Substitutions in a minibinder against D,D-heptose 1,7-bisphosphate phosphatase

The target was D,D-heptose 1,7-bisphosphate phosphatase from Bacteroidota.

Target sequence: MVRNVIFLDRDGVINNNSLYYVYKPQDVVFNDGVFETLNIIQQKGFEYIVISNQSGISKGIYSKHDVEKVHNFMKQEFNKHSINILEFYYCTHHPEVENCLCRKPQTLLIEKAVARFNIDVSQSYFVGDKQTDLETAVNYGITPVLIEPNSNLKTIIGKIKFES

Starting binder sequence: GLTEVERFDNALNEFGIDITKYTDEEIIEGARQALKNTLNNEPDDAEFIEYQLGRYKVLLKKLKALQ

Backbone model:
């Protein structure tokens, strides 16, 4: 079964990013409209994959374990709203510390998702709040949807084409 | 957007690899190590790494043909 996917950045899209590092479940503040918007889009046949850069890990500010706890918390909150997240992919690297193949705007994590989930790229979107998200989408050839950081997510509904 | 060959070329340039100085086998083994270091060692990562290296082998031949 071919999937139509909305790829989502995490910080600034799903959760408020006013704290520079969000690595504790209690610090997660979901942005306005996230649950309502993702329910609407899911009902139109889309599924979700989260792709983020979590460079605090390589800088020693937080651990992979911390990130997994945040992702598990987010998954539980989405499940309470009947929203299914297929997977959370993240890059652990900071360019000041080490080179990698997966940090946005590189496309490796999208490539991993497409290989795993049989995704129709032509019917899929990448929603982000940063220039690097736009570059990632353009580099891979997936339609970008750029939003202002921490804005109400409902603004993306008019930017997604819902095929009949 | 970037073609698959262009994305692969960009990844090689990120690591400073001049493809005219190395055999295909050397480049692919280096890519294997870079993928292992990049990915989170999830159980399905080994399968993805081999899949991706298969694609890199094809792309490397295309890129070398353009030289």

All structures and outcomes described here were predicted by computation, and none was measured in an experiment.

1. After F48E, the binder showed a large loss in predicted affinity relative to the parent sequence, at this point the starting design. F48, on the binder's third helix, had rested against L108, E111, K112 and A115 along a target helix. The mutant could not be placed on the target with confidence. Glutamate probably failed to cover the nonpolar parts of those side chains, and it would also have brought a negative charge near the target's E111.

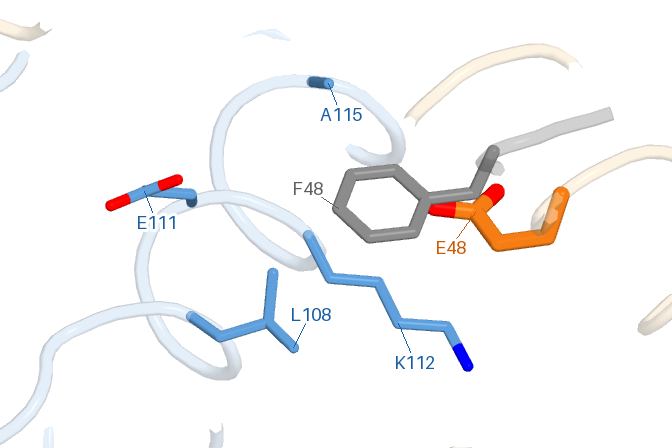
F48E, with the old side chain in gray, the new one in orange, and target residues L108, E111, K112 and A115 in blue. Here and below, any dashes link polar atoms that lie close in one sampled model; the description keeps to bonds found in a majority of the models.

2. Modelled affinity after D45L stood below that of the parent sequence. D45, also on the binder's third helix, had formed a salt bridge with the target's K112. No reliable complex emerged for the mutant, but leucine cannot pair with a charge, so the missing bridge was a likely cause.

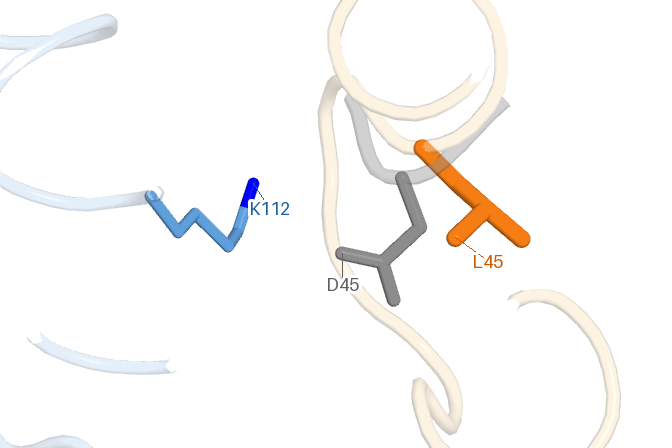
D45L beside the target's K112.

3. The next mutant carried Q52H, and its predicted affinity for the target worsened sharply. The binder's Q52 had reached from the third helix to hydrogen-bond with the target's E111. Histidine can also donate a hydrogen bond, but its rigid ring may have been unable to match the position of the flexible glutamine's amide. The mutant's binding geometry was too uncertain to check this.

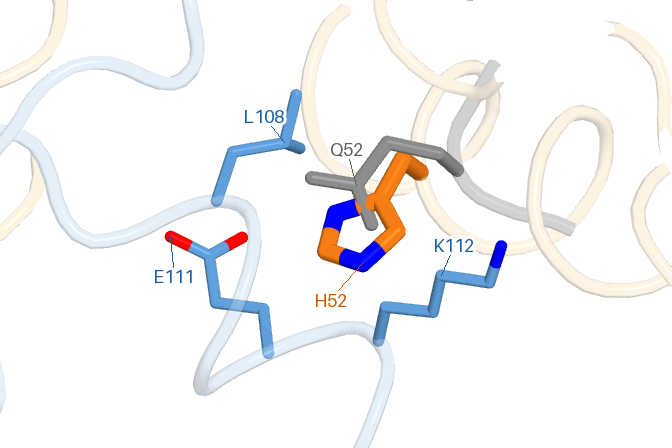
Q52H with target residues L108, E111 and K112.

4. F48N rendered the binder far less potent at binding the target in the prediction. Asparagine is small and polar, a poor replacement for the ring that had spanned the target helix from L108 to A115, and the mutant had no well-defined bound position. Since a neutral residue also fared very badly, charge repulsion alone was unlikely to explain the sensitivity of this site. Lost hydrophobic packing fitted both results.

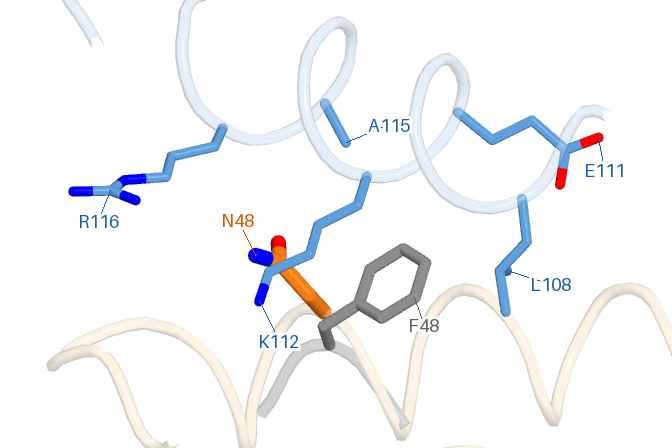
F48N among target residues L108, E111, K112, A115 and R116.

5. After T38I, the binder showed a steep fall in computed affinity from that of the parent sequence. T38, on the binder's second helix, had touched the target loop residues H93, L101 and C102 and hydrogen-bonded to the backbone of L101. Isoleucine keeps the branching of threonine but is larger and has no hydroxyl. No dependable structure of the complex was obtained, and either the missing bond or crowding could have been responsible.

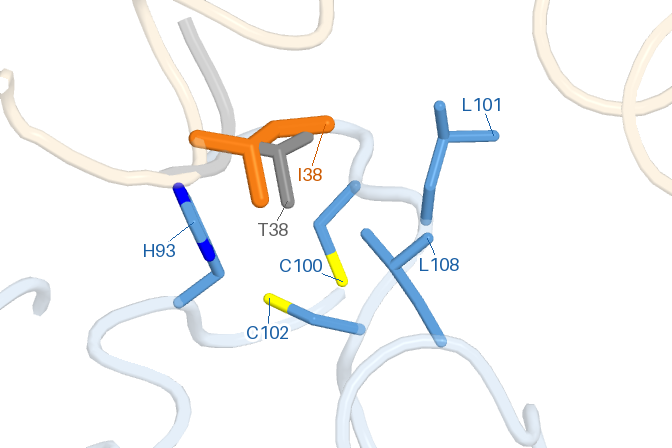
T38I with target residues H93, C100, L101, C102 and L108.

6. Predicted affinity after R55F stood far below that of the parent sequence. R55, on the binder's third helix, had made a salt bridge with the target's E111, and the mutant's placement was uncertain. An aromatic ring offers a carboxylate neither a positive charge nor a conventional hydrogen bond, so the substitution plausibly left E111 in less favorable surroundings.

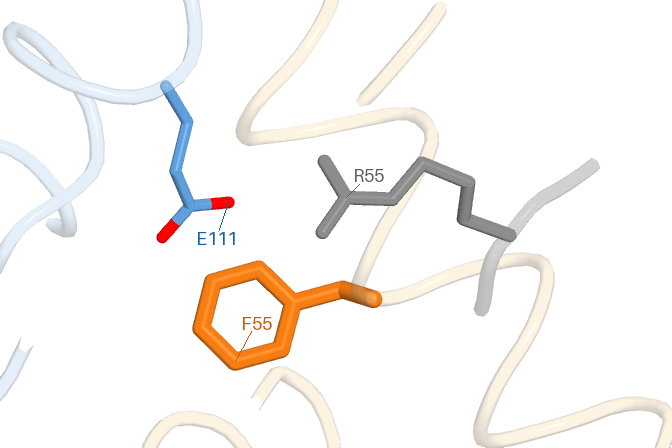
R55F, with the mutant laid onto the pose of the parent sequence, beside the target's E111.

7. With E42M+F48H, expected affinity for the target worsened greatly. The binder's loop residue E42 had formed a salt bridge with the target's K64 while lying near the like-charged E68. Methionine removed that charge, and histidine put a smaller, more polar ring where F48 had covered the target helix. The pair yielded no trustworthy complex. Earlier results made F48H a reasonable suspect, but this mutant did not separate the substitutions.

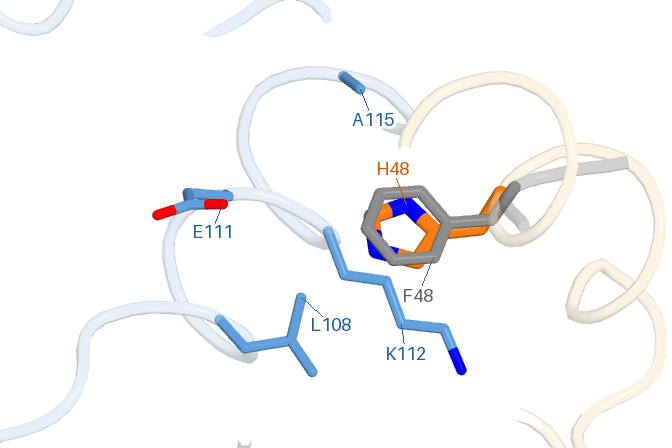
F48H with target residues L108, E111, K112 and A115.

8. L2H+Q52I made the binder less potent at binding the target, as modelled. The binder's L2, in a loop at the start of the chain, had lain against the target's N139, and their backbones had shared a hydrogen bond. Histidine could in principle keep a backbone bond, whereas isoleucine could not replace the bond from Q52 to the target's E111. With the bound arrangement unresolved, the loss could not be assigned to either substitution.

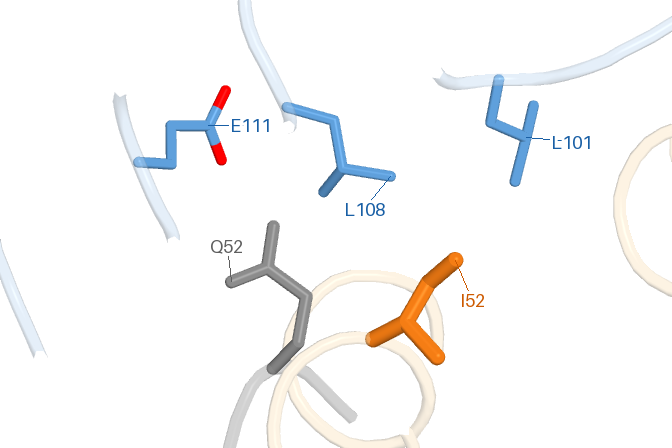
Q52I with target residues L101, L108 and E111.

9. After T38S, the binder showed a large gain in predicted affinity over the parent sequence. Serine kept the hydrogen bond to the backbone of the target's L101 and stayed in contact with L101 and C102, but no longer pressed against H93. Removing the threonine methyl group may have let the hydroxyl settle against the target loop with less crowding, a reading consistent with T38I. This mutant became the parent sequence.

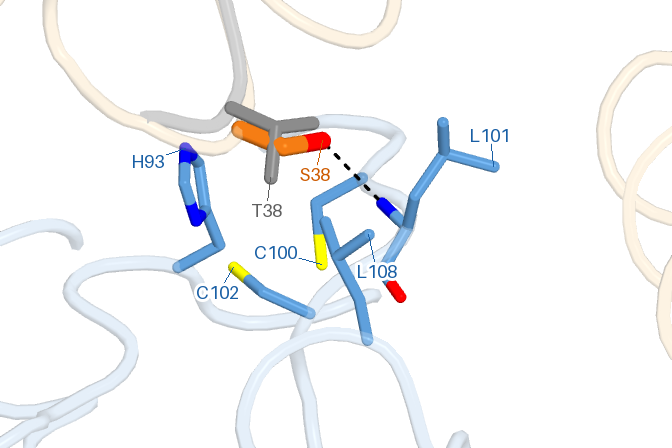
T38S with target residues H93, C100, L101, C102 and L108.

10. Computed affinity after S38L stood far below that of the new parent sequence. Leucine removed the hydroxyl that had bonded to the backbone of the target's L101 and added considerable bulk, and no convincing bound structure resulted. Serine thus ranked above threonine, while both larger nonpolar residues did badly. That order suggested a tight site suited to a small hydrogen-bond donor.

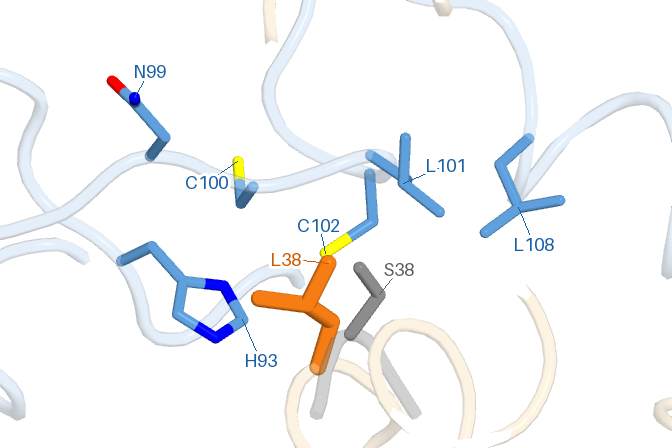
S38L with target residues H93, N99, C100, L101, C102 and L108.

11. The next mutant combined E14F+Y51F, and its modelled affinity for the target worsened. E14, on the binder's first helix, had only grazed the target's N99 and Q106, and F14 made similarly faint contact with C100 and Q106. On the binder's third helix, F51 leaned on the target's A115 just as tyrosine had. These contacts did not explain the loss or show which substitution caused it.

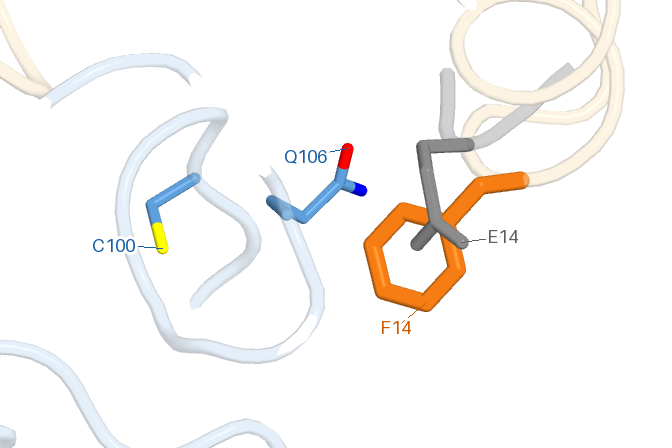
E14F near target residues C100 and Q106.

12. L35W left the binder much less potent in predicted binding to the target. L35, on the binder's second helix, had nestled against the target's L101 and L108 in a small cluster of leucines. Tryptophan is hydrophobic too, but it was probably too large for that space and may have held neighboring contacts apart. The mutant could not be positioned reliably on the target.

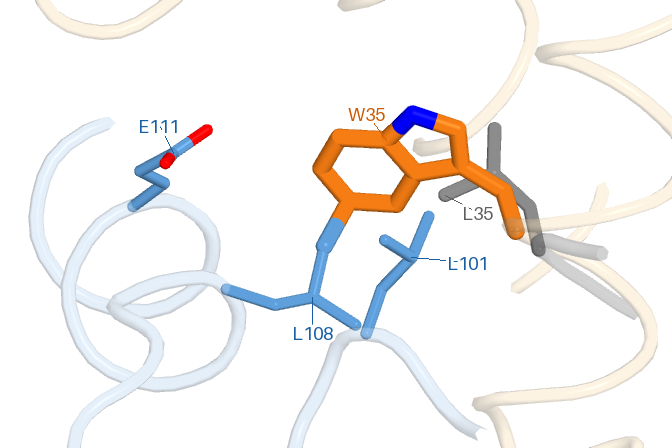
L35W with target residues L101, L108 and E111.

13. After E42N, the binder showed a gain in computed affinity over the parent sequence. The binder's E42 had been paired with the target's K64, whereas N42 made no lasting contact with the target. The contacts therefore did not account for the gain, although the result suggested that this loop salt bridge was dispensable. E42N was carried forward with T38S.

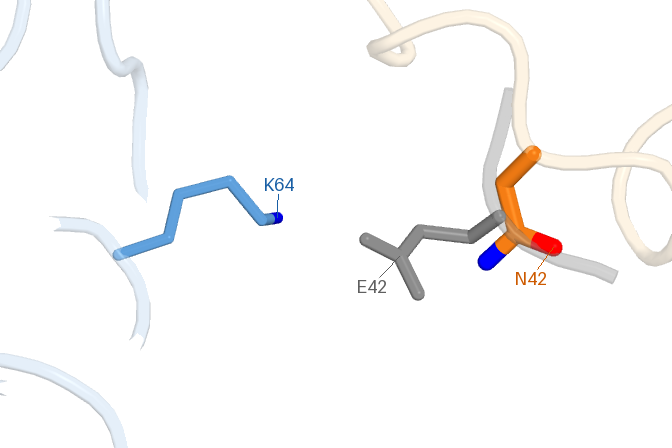
E42N beside the target's K64.

14. Predicted affinity after R7Y stood below that of the parent sequence. R7, on the binder's first helix, had lain along the target's T107 and Y140 and hydrogen-bonded to the backbone of N139. Tyrosine instead bonded to the backbone of T107 and touched N139, while the binder's L2 lost both its backbone bond and its packing with N139. Elsewhere, the binder's Q52 gained contact with the target's L108, and R55 regained a salt bridge with E111 that the parent sequence by then lacked. These additions apparently did not make up for the disruption around N139.

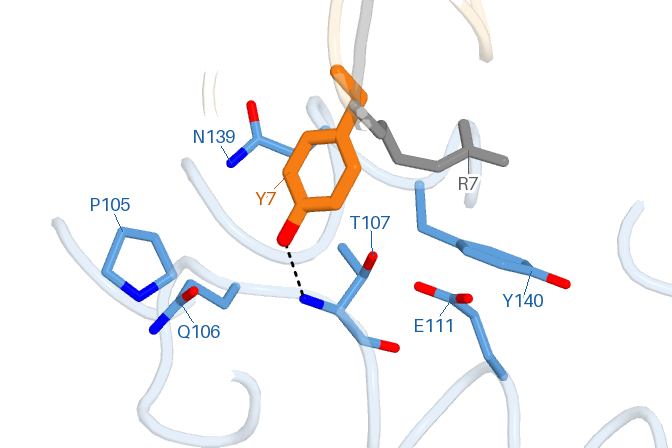
R7Y with target residues P105, Q106, T107, E111, N139 and Y140.

15. With L2K+A34S, expected affinity for the target declined. The binder's K2 still touched and hydrogen-bonded to the target's N139, but the bond no longer joined the two backbones. On the second helix, S34 sat against the target's L101 as alanine had. The altered bond or a polar hydroxyl beside a leucine could each have carried a cost, and neither substitution was tested alone.

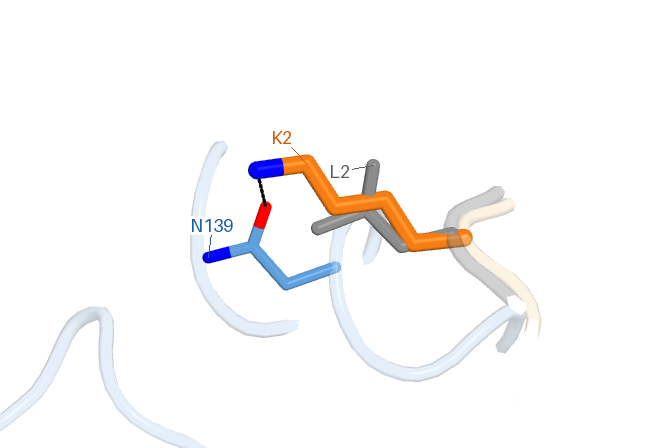
L2K beside the target's N139.

16. Q52D rendered the binder far less potent at binding the target, according to the prediction. Where glutamine had hydrogen-bonded to the target's E111, aspartate set one negative charge close to another. The binder's N40 also lost a hydrogen bond to the target's T92. New contacts from the binder's L39 to the target's L108 and from R55 to E111 did not rescue the mutant. Trading a hydrogen bond for repulsion was the likeliest cause, in keeping with the poor results of the other mutants lacking Q52.

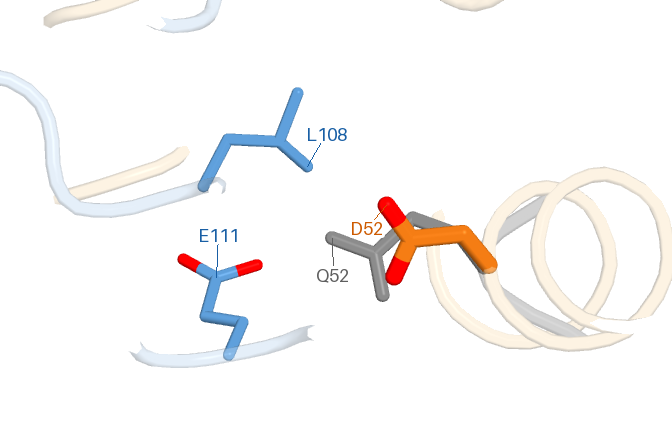
Q52D with target residues L108 and E111.

17. After E14I+N42E, the binder showed higher predicted affinity than the parent sequence. Whereas the binder's E14 had only brushed the target's N99 and Q106, I14 packed against both and made a hydrogen bond with N99 that involved the backbone. N42E restored the original glutamate and its salt bridge with the target's K64, and the binder's L39 came into contact with the target's L108. Better packing by I14 was a plausible source of the gain, given that removing E42 had helped earlier, but E14I was not tested alone on this parent sequence. Both substitutions were kept.

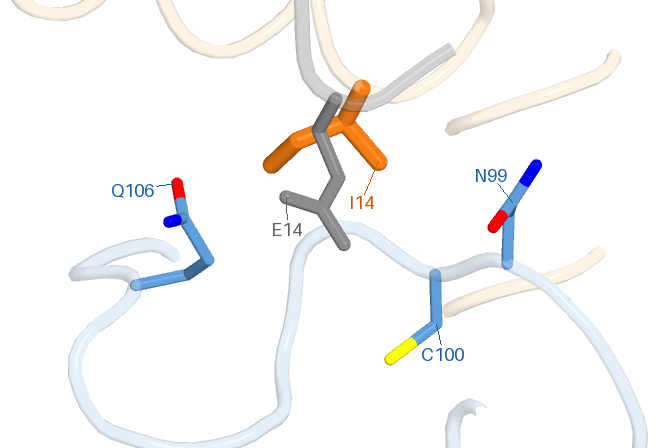
E14I with target residues N99, C100 and Q106.

That mutant was the best design overall, with a confidently modelled interface and a predicted affinity far above that of the starting binder. Because position 42 had returned to glutamate, it differed from the start only by E14I+T38S.

Final binder sequence: GLTEVERFDNALNIFGIDITKYTDEEIIEGARQALKNSLNNEPDDAEFIEYQLGRYKVLLKKLKALQ

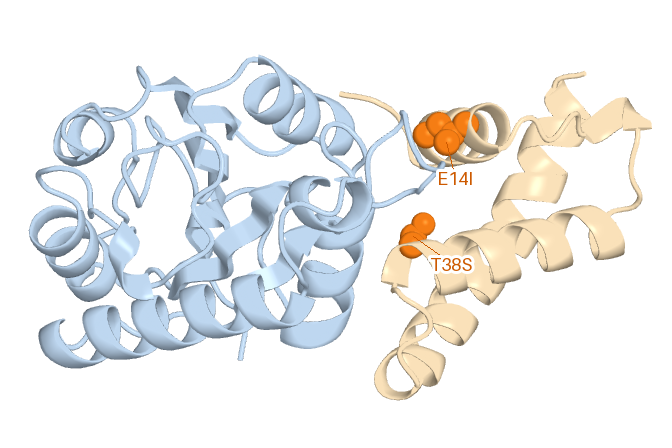
The whole final complex, with the target in pale blue, the binder in pale orange, and the side chains changed by E14I+T38S as orange spheres.

Taken together, the predictions favored a binder that covered the target's L101 loop and the helix from L108 to A115 with closely fitted nonpolar side chains. On the binder, this meant phenylalanine at 48 and leucine at 35, accompanied in the final model by F15, A34, L39 and Y51. The clearest single gain came from serine at binder position 38, which bonded to the backbone of the target's L101 with little bulk. Isoleucine at binder position 14 extended the packing to the target's N99 and Q106, although its support came from a double mutant.

Around that core, the predictions favored polar partners matched to the target: the binder's Q52 for E111, D45 for K112, and R7 and the backbone of L2 for N139. Arginine was strongly preferred to phenylalanine at binder position 55, even though its salt bridge was absent from the final model, while position 42 accepted either glutamate or asparagine. The changes to avoid in the binder were polar or charged residues at 48, larger nonpolar residues at 38, a bulky ring at 35 or 7, loss of the acid at 45, and replacement of Q52, whether by histidine or by an acid facing the target's E111.